# Fitting a minibinder to a 10 kDa chaperonin

The binder covers a patch of strands and loops on the 10 kDa chaperonin from Planctomycetota, where nonpolar side chains lie among charged ones. All structures and effects on binding described here are computed, and none has been tested experimentally.

Target sequence: MASSSTNKQGIEIVEPIGTRVLIRKDEDKKITKVGIHLPDKIEIPTLTGRIVAISMQIDRDEDYPIKQYDRILFNPKNGVPVDFEGDNRLFVIPVEDVVAVFRKEE

Starting binder sequence: SEEEEEEIYELIIEQLLELLEEAIENGMSDRTIEAIIEWLAEIMEDFPELAKKYSGQYEKLVAAFNAKRAAKKAKKKKKQ

Predicted structure:
């Protein structure tokens, strides 16, 4: 009986290609740090997030010292949203838009 | 439009200044802190009116970072 093998679906993944990384943005803020509520039509840009996946080209390049799950500061100007399994915080960005990796001293 | 772009970059500067302060207080690496400083400087070069508005806060945080870095150097010299 082979019905279990025929019921399986292939697992889809999102892999960035070229000089790109897949990131997950941190949650958007709707209130400033001092508690002032911004007008509804103004959105605070989200500049922090985490690396989810790194293209094979970037992973092989020692000049890019970034790893999966690194916490990053990034420029959102060229982000391409990815709708995967209902997650609305996934974006593909060029690696040059990764501005910093948050690392502790020593 | 240019006015809309400036409004977006003002929000970015405010967020970067918060991140810069947090990075200094939380002991992030010099390289991490320097990258935030550099991006702020780039934006302020592109938007002189924003530079005028935020330069005081920016300079205060840069001075705090430099003071912290100088204190680390002085401690290292004393141990020699």
């Amino acid at each position: 009986m082979a019905s279990s093998s025929t019921n399986k679906q292939g697992i889809e993944i999102v892999e960035p290609i070229g000089t790109r990384v897949l990131i997950r943005k941190d949650e958007d803020k709707k209130i400033t740090k001092v508690g002032i509520h911004l007008p509804d039509k103004i959105e605070i840009p989200t500049l922090t997030g985490r690396i989810v996946a790194i293209s094979m080209q970037i992973d092989r390049d020692e000049d890019y010292p970034i790893k999966q799950y690194d916490r990053i500061l990034f420029n959102p100007k060229n982000g391409v949203p990815v709708d995967f399994e209902g997650d609305n915080r996934l974006f593909v960005i060029p690696v040059e838009d990764v501005v910093a990796v948050f690392r502790k001293e020593e | 439009s240019e006015e809309e772009e400036e409004e977006i970059y003002e929000l970015i500067i405010e967020q970067l200044l918060e991140l810069l302060e947090e990075a200094i207080e939380n002991g992030m690496s010099d390289r991490t802190i320097e990258a935030i400083i550099e991006w702020l400087a780039e934006i302020m070069e592109d938007f002189p009116e924003l530079a005028k508005k935020y330069s005081g806060q920016y300079e205060k945080l840069v001075a705090a970072f430099n003071a912290k870095r100088a204190a680390k150097k002085a401690k290292k010299k004393k141990k020699q």

The binder's first helix lies along target P45, L47 and T48, the following loop runs beside target F102 to E105, and the second helix reaches target N75 and V99. Each round alters the best design so far and is compared with it. Substitutions always refer to the binder.

## Round 1

Binder L19 rests against target T48, and binder D30 makes a backbone hydrogen bond to the like-charged target E105. Is L19M with D30M deleterious to predicted binding?

Prediction: Yes, deleterious. Methionine 19 adds contact with target L73, but position 30 loses its hydrogen bond and binder M28 leaves target K104. A loosened loop may outweigh the relief of charge repulsion.

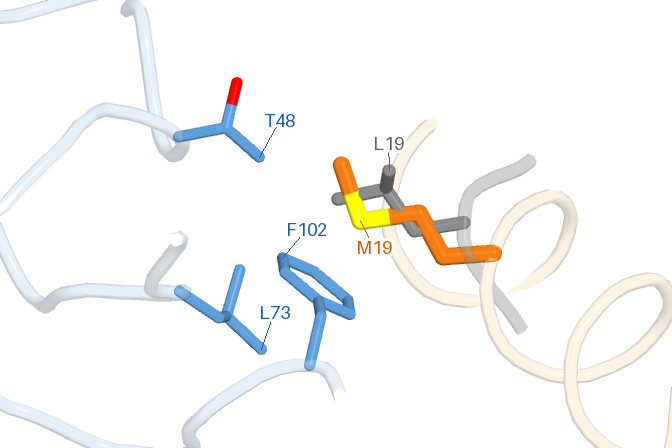
L19M beside target T48, L73 and F102, with the old side chain gray, the new one orange and the target's residues blue. Throughout, dashed lines are the polar contacts of just the one model drawn; some don't hold up in repeat predictions, and the text doesn't count them.

## Round 2

Binder E18 grazes target K29 and K33, while binder S29 pairs backbones with target R103. Does the E18R, S29L variant outperform the best design so far?

Prediction: No, it underperforms, and its placement is uncertain. Arginine near two lysines could be repelled, though the leucine may also contribute.

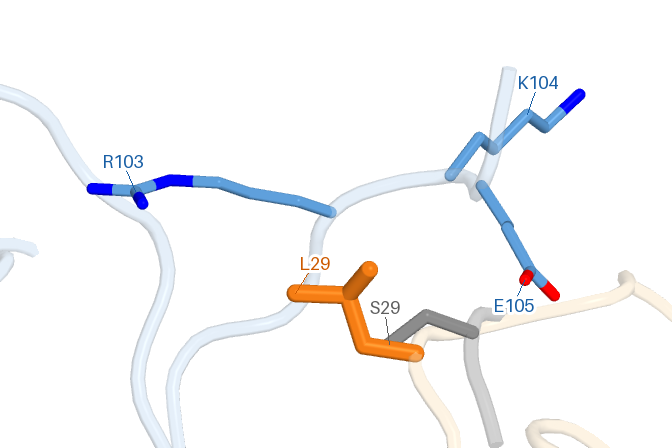
S29L beside target R103, K104 and E105.

## Round 3

Binder L16 sits against target L47 and L73; binder E22 has no lasting contact. Is L16Y with E22D harmful or helpful?

Prediction: Very harmful, apparently. No reliable complex emerges. A bulky, hydroxyl-bearing ring may fit poorly between two leucines.

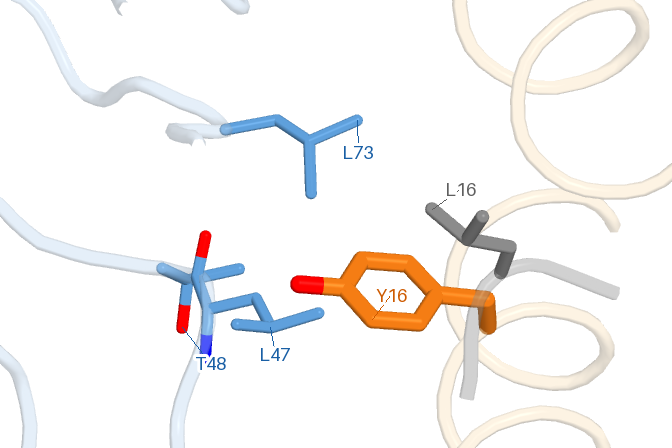
L16Y among target L47, T48 and L73.

## Round 4

Binder S29 hydrogen-bonds to the backbone of target R103, and binder K72, in the third helix, brushes target E105. Is S29T with K72R deleterious?

Prediction: No, it is neutral, and neither is kept. Threonine retains the bond and leans on target R103 and E105, and binder E18 gains a salt bridge to target K33, all without evident benefit.

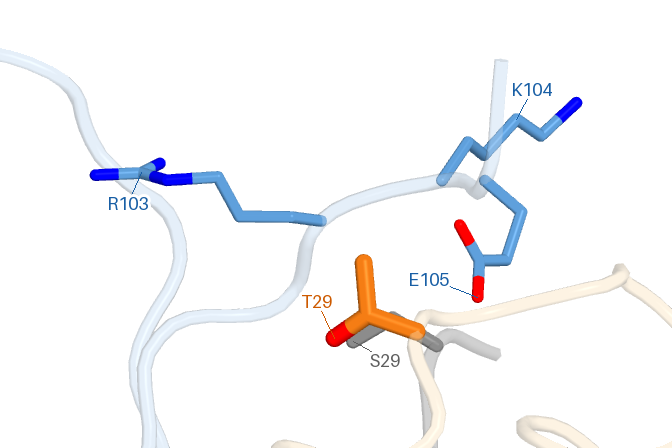
S29T beside target R103, K104 and E105.

## Round 5

Binder I12 and Q15 both touch target L47. The isoleucine also meets target P45, whose backbone hydrogen-bonds to the glutamine. Does I12V with Q15K outperform the best design so far?

Prediction: No, it falls behind, with no dependable binding position. Valine has less reach, and lysine may be a poor substitute for the amide.

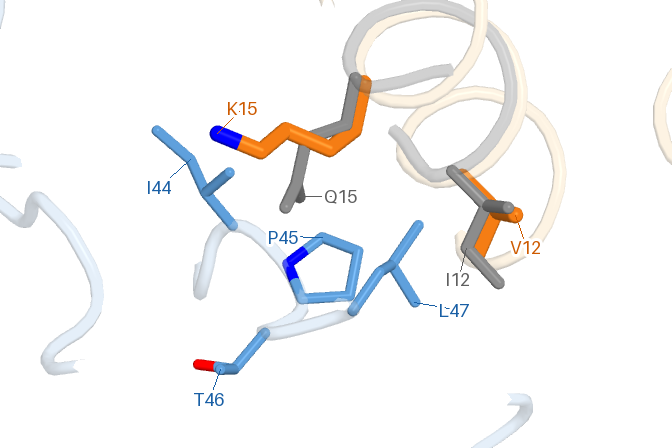
Q15K and I12V along target I44 to L47.

## Round 6

Binder I8 skims target P45, binder L19 meets target T48, and binder S29 bonds to target R103. Are I8M, L19N and S29Y together harmful or helpful?

Prediction: Strongly harmful, it seems. The model cannot place this binder confidently. Polar asparagine at a packing position is one suspect among three.

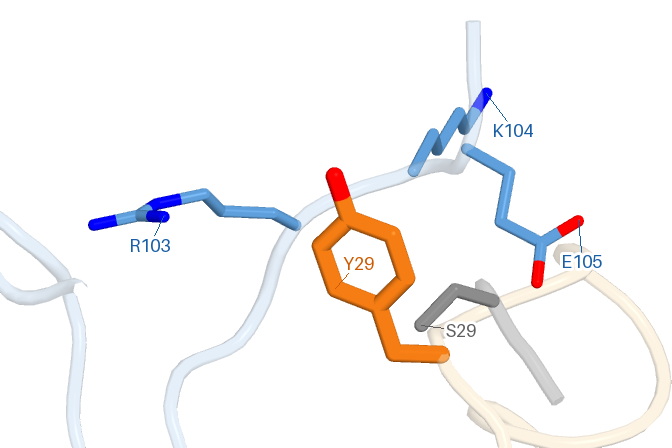
S29Y beside target R103, K104 and E105.

## Round 7

Binder E18 lies at the fringe of target K29 and K33, and binder M28 nestles against target F102 and K104. Is E18Q with M28F deleterious?

Prediction: Yes, severely, and the arrangement of the complex becomes uncertain. A rigid ring may not follow the surface as flexible methionine does.

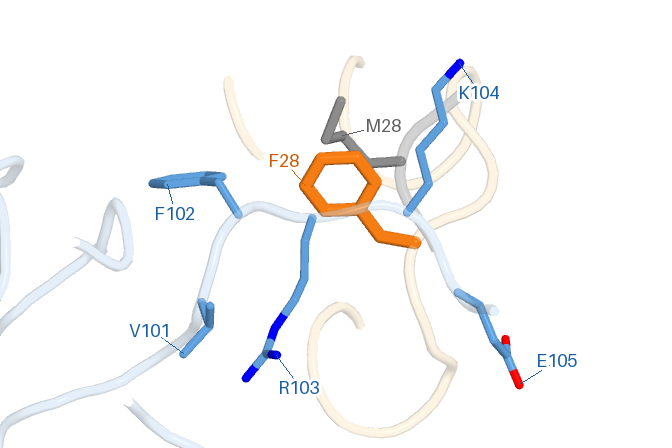
M28F beside target V101 to E105.

## Round 8

Binder S29 pairs with target R103, while binder W39, in the second helix, spans target L47, L73, F74, N75 and V99. Does S29T with W39F outperform the best design so far?

Prediction: Yes, and both are carried forward. Threonine again adds packing on target R103 and E105, while phenylalanine retains only target N75 and V99. Since S29T brought no gain alongside K72R, the smaller ring may be what helps, though it is never tested alone.

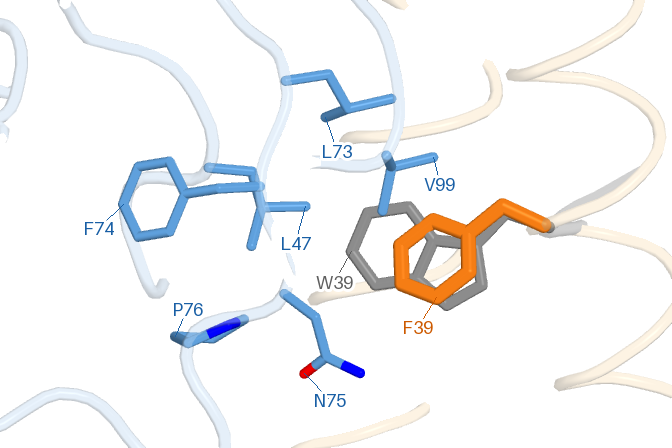
W39F among target L47, L73, F74, N75, P76 and V99.

## Round 9

Binder I12 now rests on target P45, and binder L19 on target T48. Is I12V with L19F harmful or helpful?

Prediction: Very harmful, apparently, with no trustworthy placement. Valine may leave a gap, or phenylalanine may crowd its neighbors.

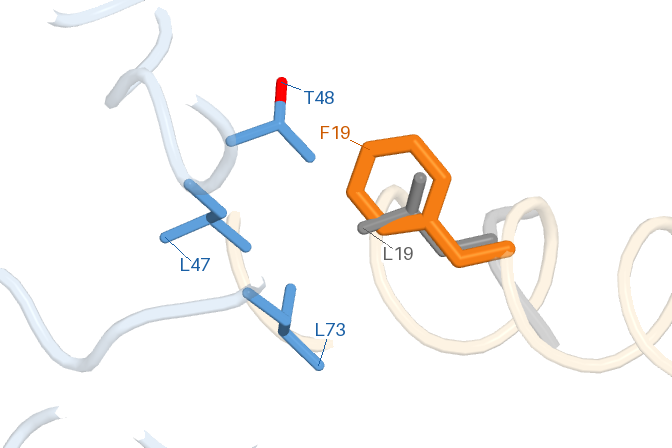
L19F near target L47, T48 and L73.

## Round 10

Binder I12 and L19 touch target P45 and T48 respectively, and binder G27 pairs backbones with target E105. Is the combination I12L, L19S and G27A deleterious?

Prediction: Yes, greatly, and the binder's position is unresolved. Serine gives up nonpolar surface, and alanine may strain a turn that suits glycine.

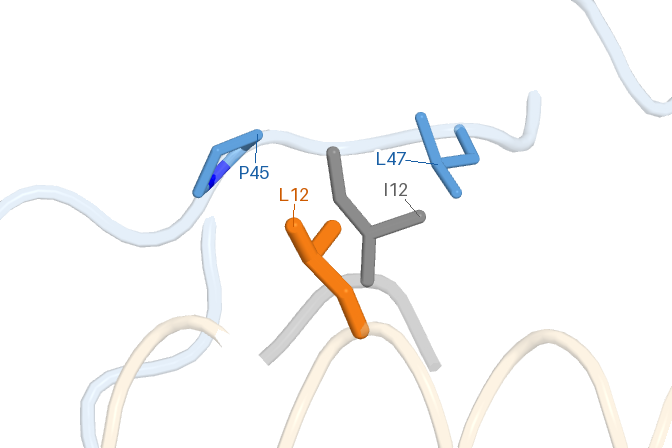
I12L beside target P45 and L47.

## Round 11

Binder E18 currently has no stable partner, and binder L19 lies against target T48. Does E18D with L19I outperform the best design so far?

Prediction: It does, and both are kept. Isoleucine packs against target F102, while aspartate makes no lasting contact yet. Branching nearer the backbone may suit this nonpolar spot.

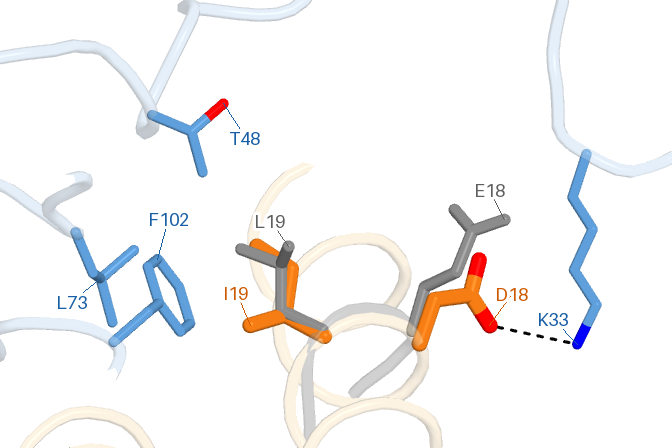
L19I and E18D near target K33, T48, L73 and F102.

## Round 12

Binder I8 now contacts target P45, and binder M28 lies across target F102, R103 and K104. Is I8V with M28D harmful or helpful?

Prediction: Decidedly harmful, it appears. Valine still reaches the proline, but aspartate only grazes target F102 to E105. Lost nonpolar packing is the likely cost, despite the positive charges nearby.

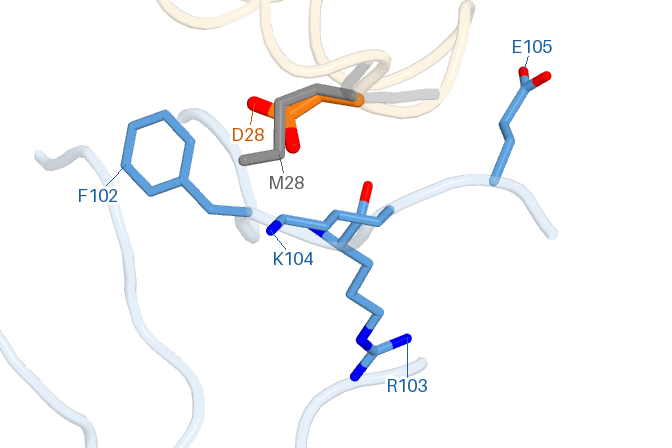
M28D beside target F102 to E105.

## Round 13

Binder N26 brushes target K104, binder M28 covers target F102 to K104, and binder K72 now forms a salt bridge with target E105. Are N26E, M28H and K72R together deleterious?

Prediction: Yes, severely. Glutamate stays peripheral, and histidine hydrogen-bonds to the backbone of target R103 but leaves target K104. The salt bridge disappears, and binder T32 loses target F102. One new hydrogen bond probably cannot repay these losses.

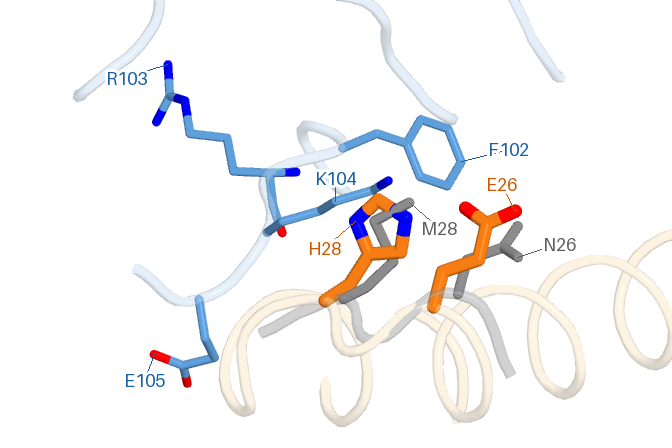
M28H and N26E beside target F102 to E105.

## Round 14

Binder R31 grazes target P65. Binder T32 hydrogen-bonds to the backbone of target V101 and R103 and touches target F102. Does R31V with T32M outperform the best design so far?

Prediction: No, it falls far short and has no reliable placement. Methionine lacks the hydroxyl that presumably anchors this end of the second helix.

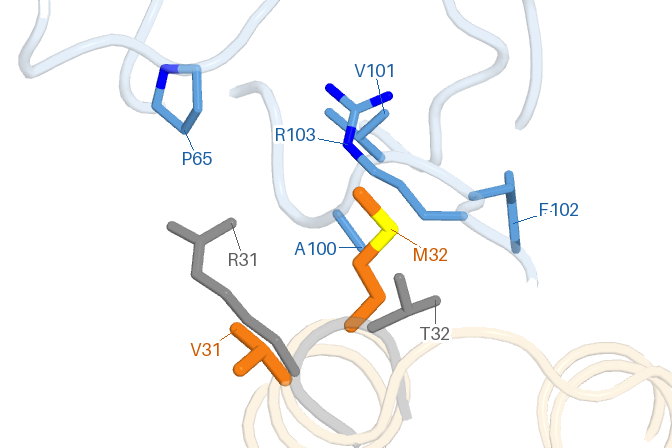
T32M and R31V, overlaid on the earlier design's pose, near target P65 and A100 to R103.

## Round 15

Binder I8 and I12 both lean on target P45, and binder K72 pairs with target E105. Are I8Y, I12M and K72R together harmful or helpful?

Prediction: Helpful, apparently, and all three are kept. Tyrosine stays on the proline while methionine reaches target L47 and P76. This wider nonpolar coverage plausibly outweighs the salt bridge, which arginine does not retain.

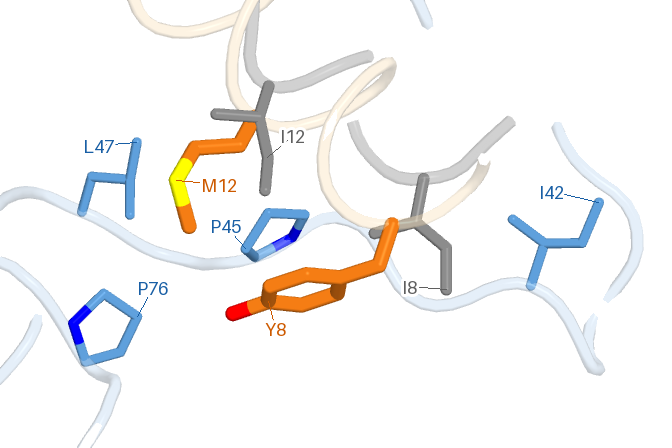
I12M and I8Y near target I42, P45, L47 and P76.

## Round 16

Binder M12 touches target L47 and P76, and binder M28 spans target F102 to K104. Is M12V with M28W deleterious?

Prediction: Yes, greatly. Valine retreats to target P45. Tryptophan keeps methionine's partners, but binder T32 loses its bond to target R103, binder A35 shifts from target A100 to V99, and binder D30 gains a backbone bond to target E105. The large ring may displace the neighboring backbone.

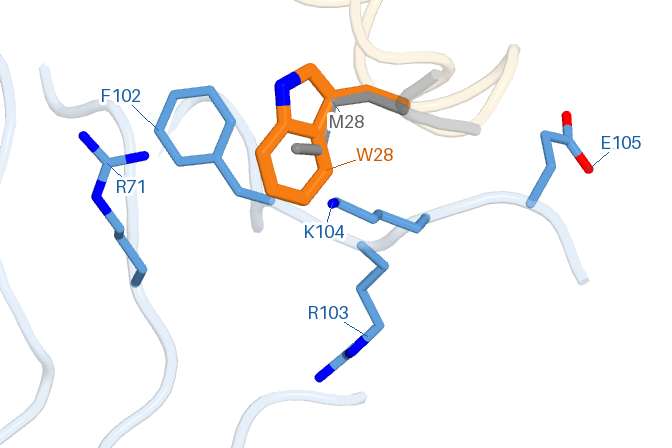
M28W near target R71 and F102 to E105.

## Round 17

Binder R31 skims target P65, and binder Q57, in the third helix, has no steady partner. Does R31K with Q57V outperform the best design so far?

Prediction: No, performance is on par, and neither is kept. Neither new residue holds a target contact, consistent with peripheral positions.

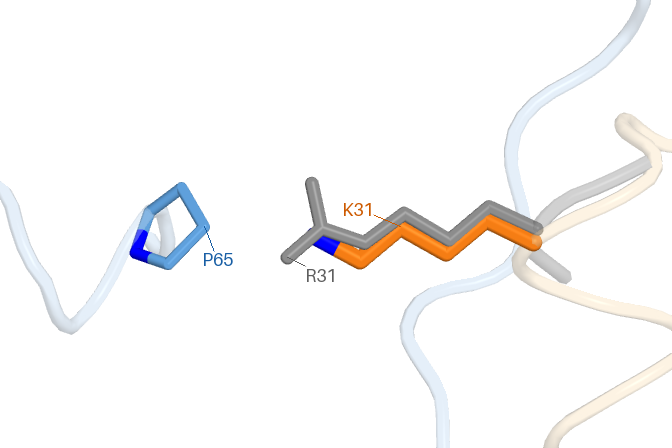
R31K near target P65.

## The resulting design

The best design comes from round 15 and carries I8Y, I12M, E18D, L19I, S29T, W39F and K72R. Its interface is confidently modeled, and its predicted binding is far better than the starting binder's.

Final binder sequence: SEEEEEEYYELMIEQLLDILEEAIENGMTDRTIEAIIEFLAEIMEDFPELAKKYSGQYEKLVAAFNAKRAARKAKKKKKQ

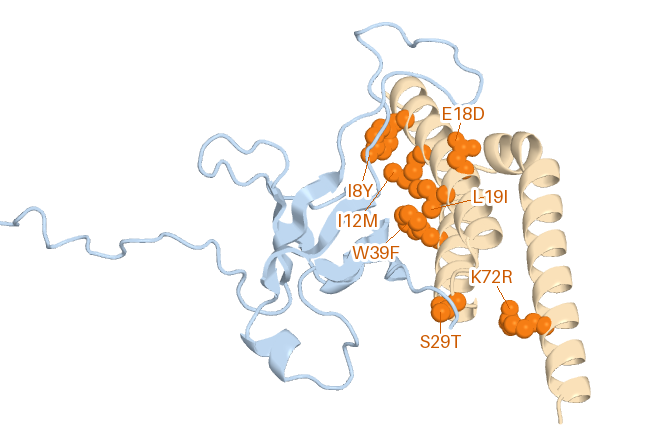
The final complex, with the target pale blue, the binder pale orange and side chains that differ from the start as orange spheres.

## What this target wants

The predictions favor nonpolar packing beside a hydrogen-bonded loop, although no substitution is tested alone. On the first helix, binder Y8, L11, M12 and L16 cover target P45, L47, L73 and P76, while binder Q15 bonds to the backbone of target P45. Binder I19 fits against target T48 and F102, and binder D18 forms a salt bridge with target K33 in the final model.

In the loop, the models favor glycine at binder position 27 and threonine at 29, pairing backbones with target E105 and R103, with flexible methionine between them. On the second helix, they favor threonine at 32 for backbone hydrogen bonds and phenylalanine at 39 against target N75 and V99.

The predictions argue against valine at binder position 12, small polar or aromatic residues at 19, rings or an acid at 28, and losing the hydroxyl at 32. Every variant with one of these changes is expected to bind less well.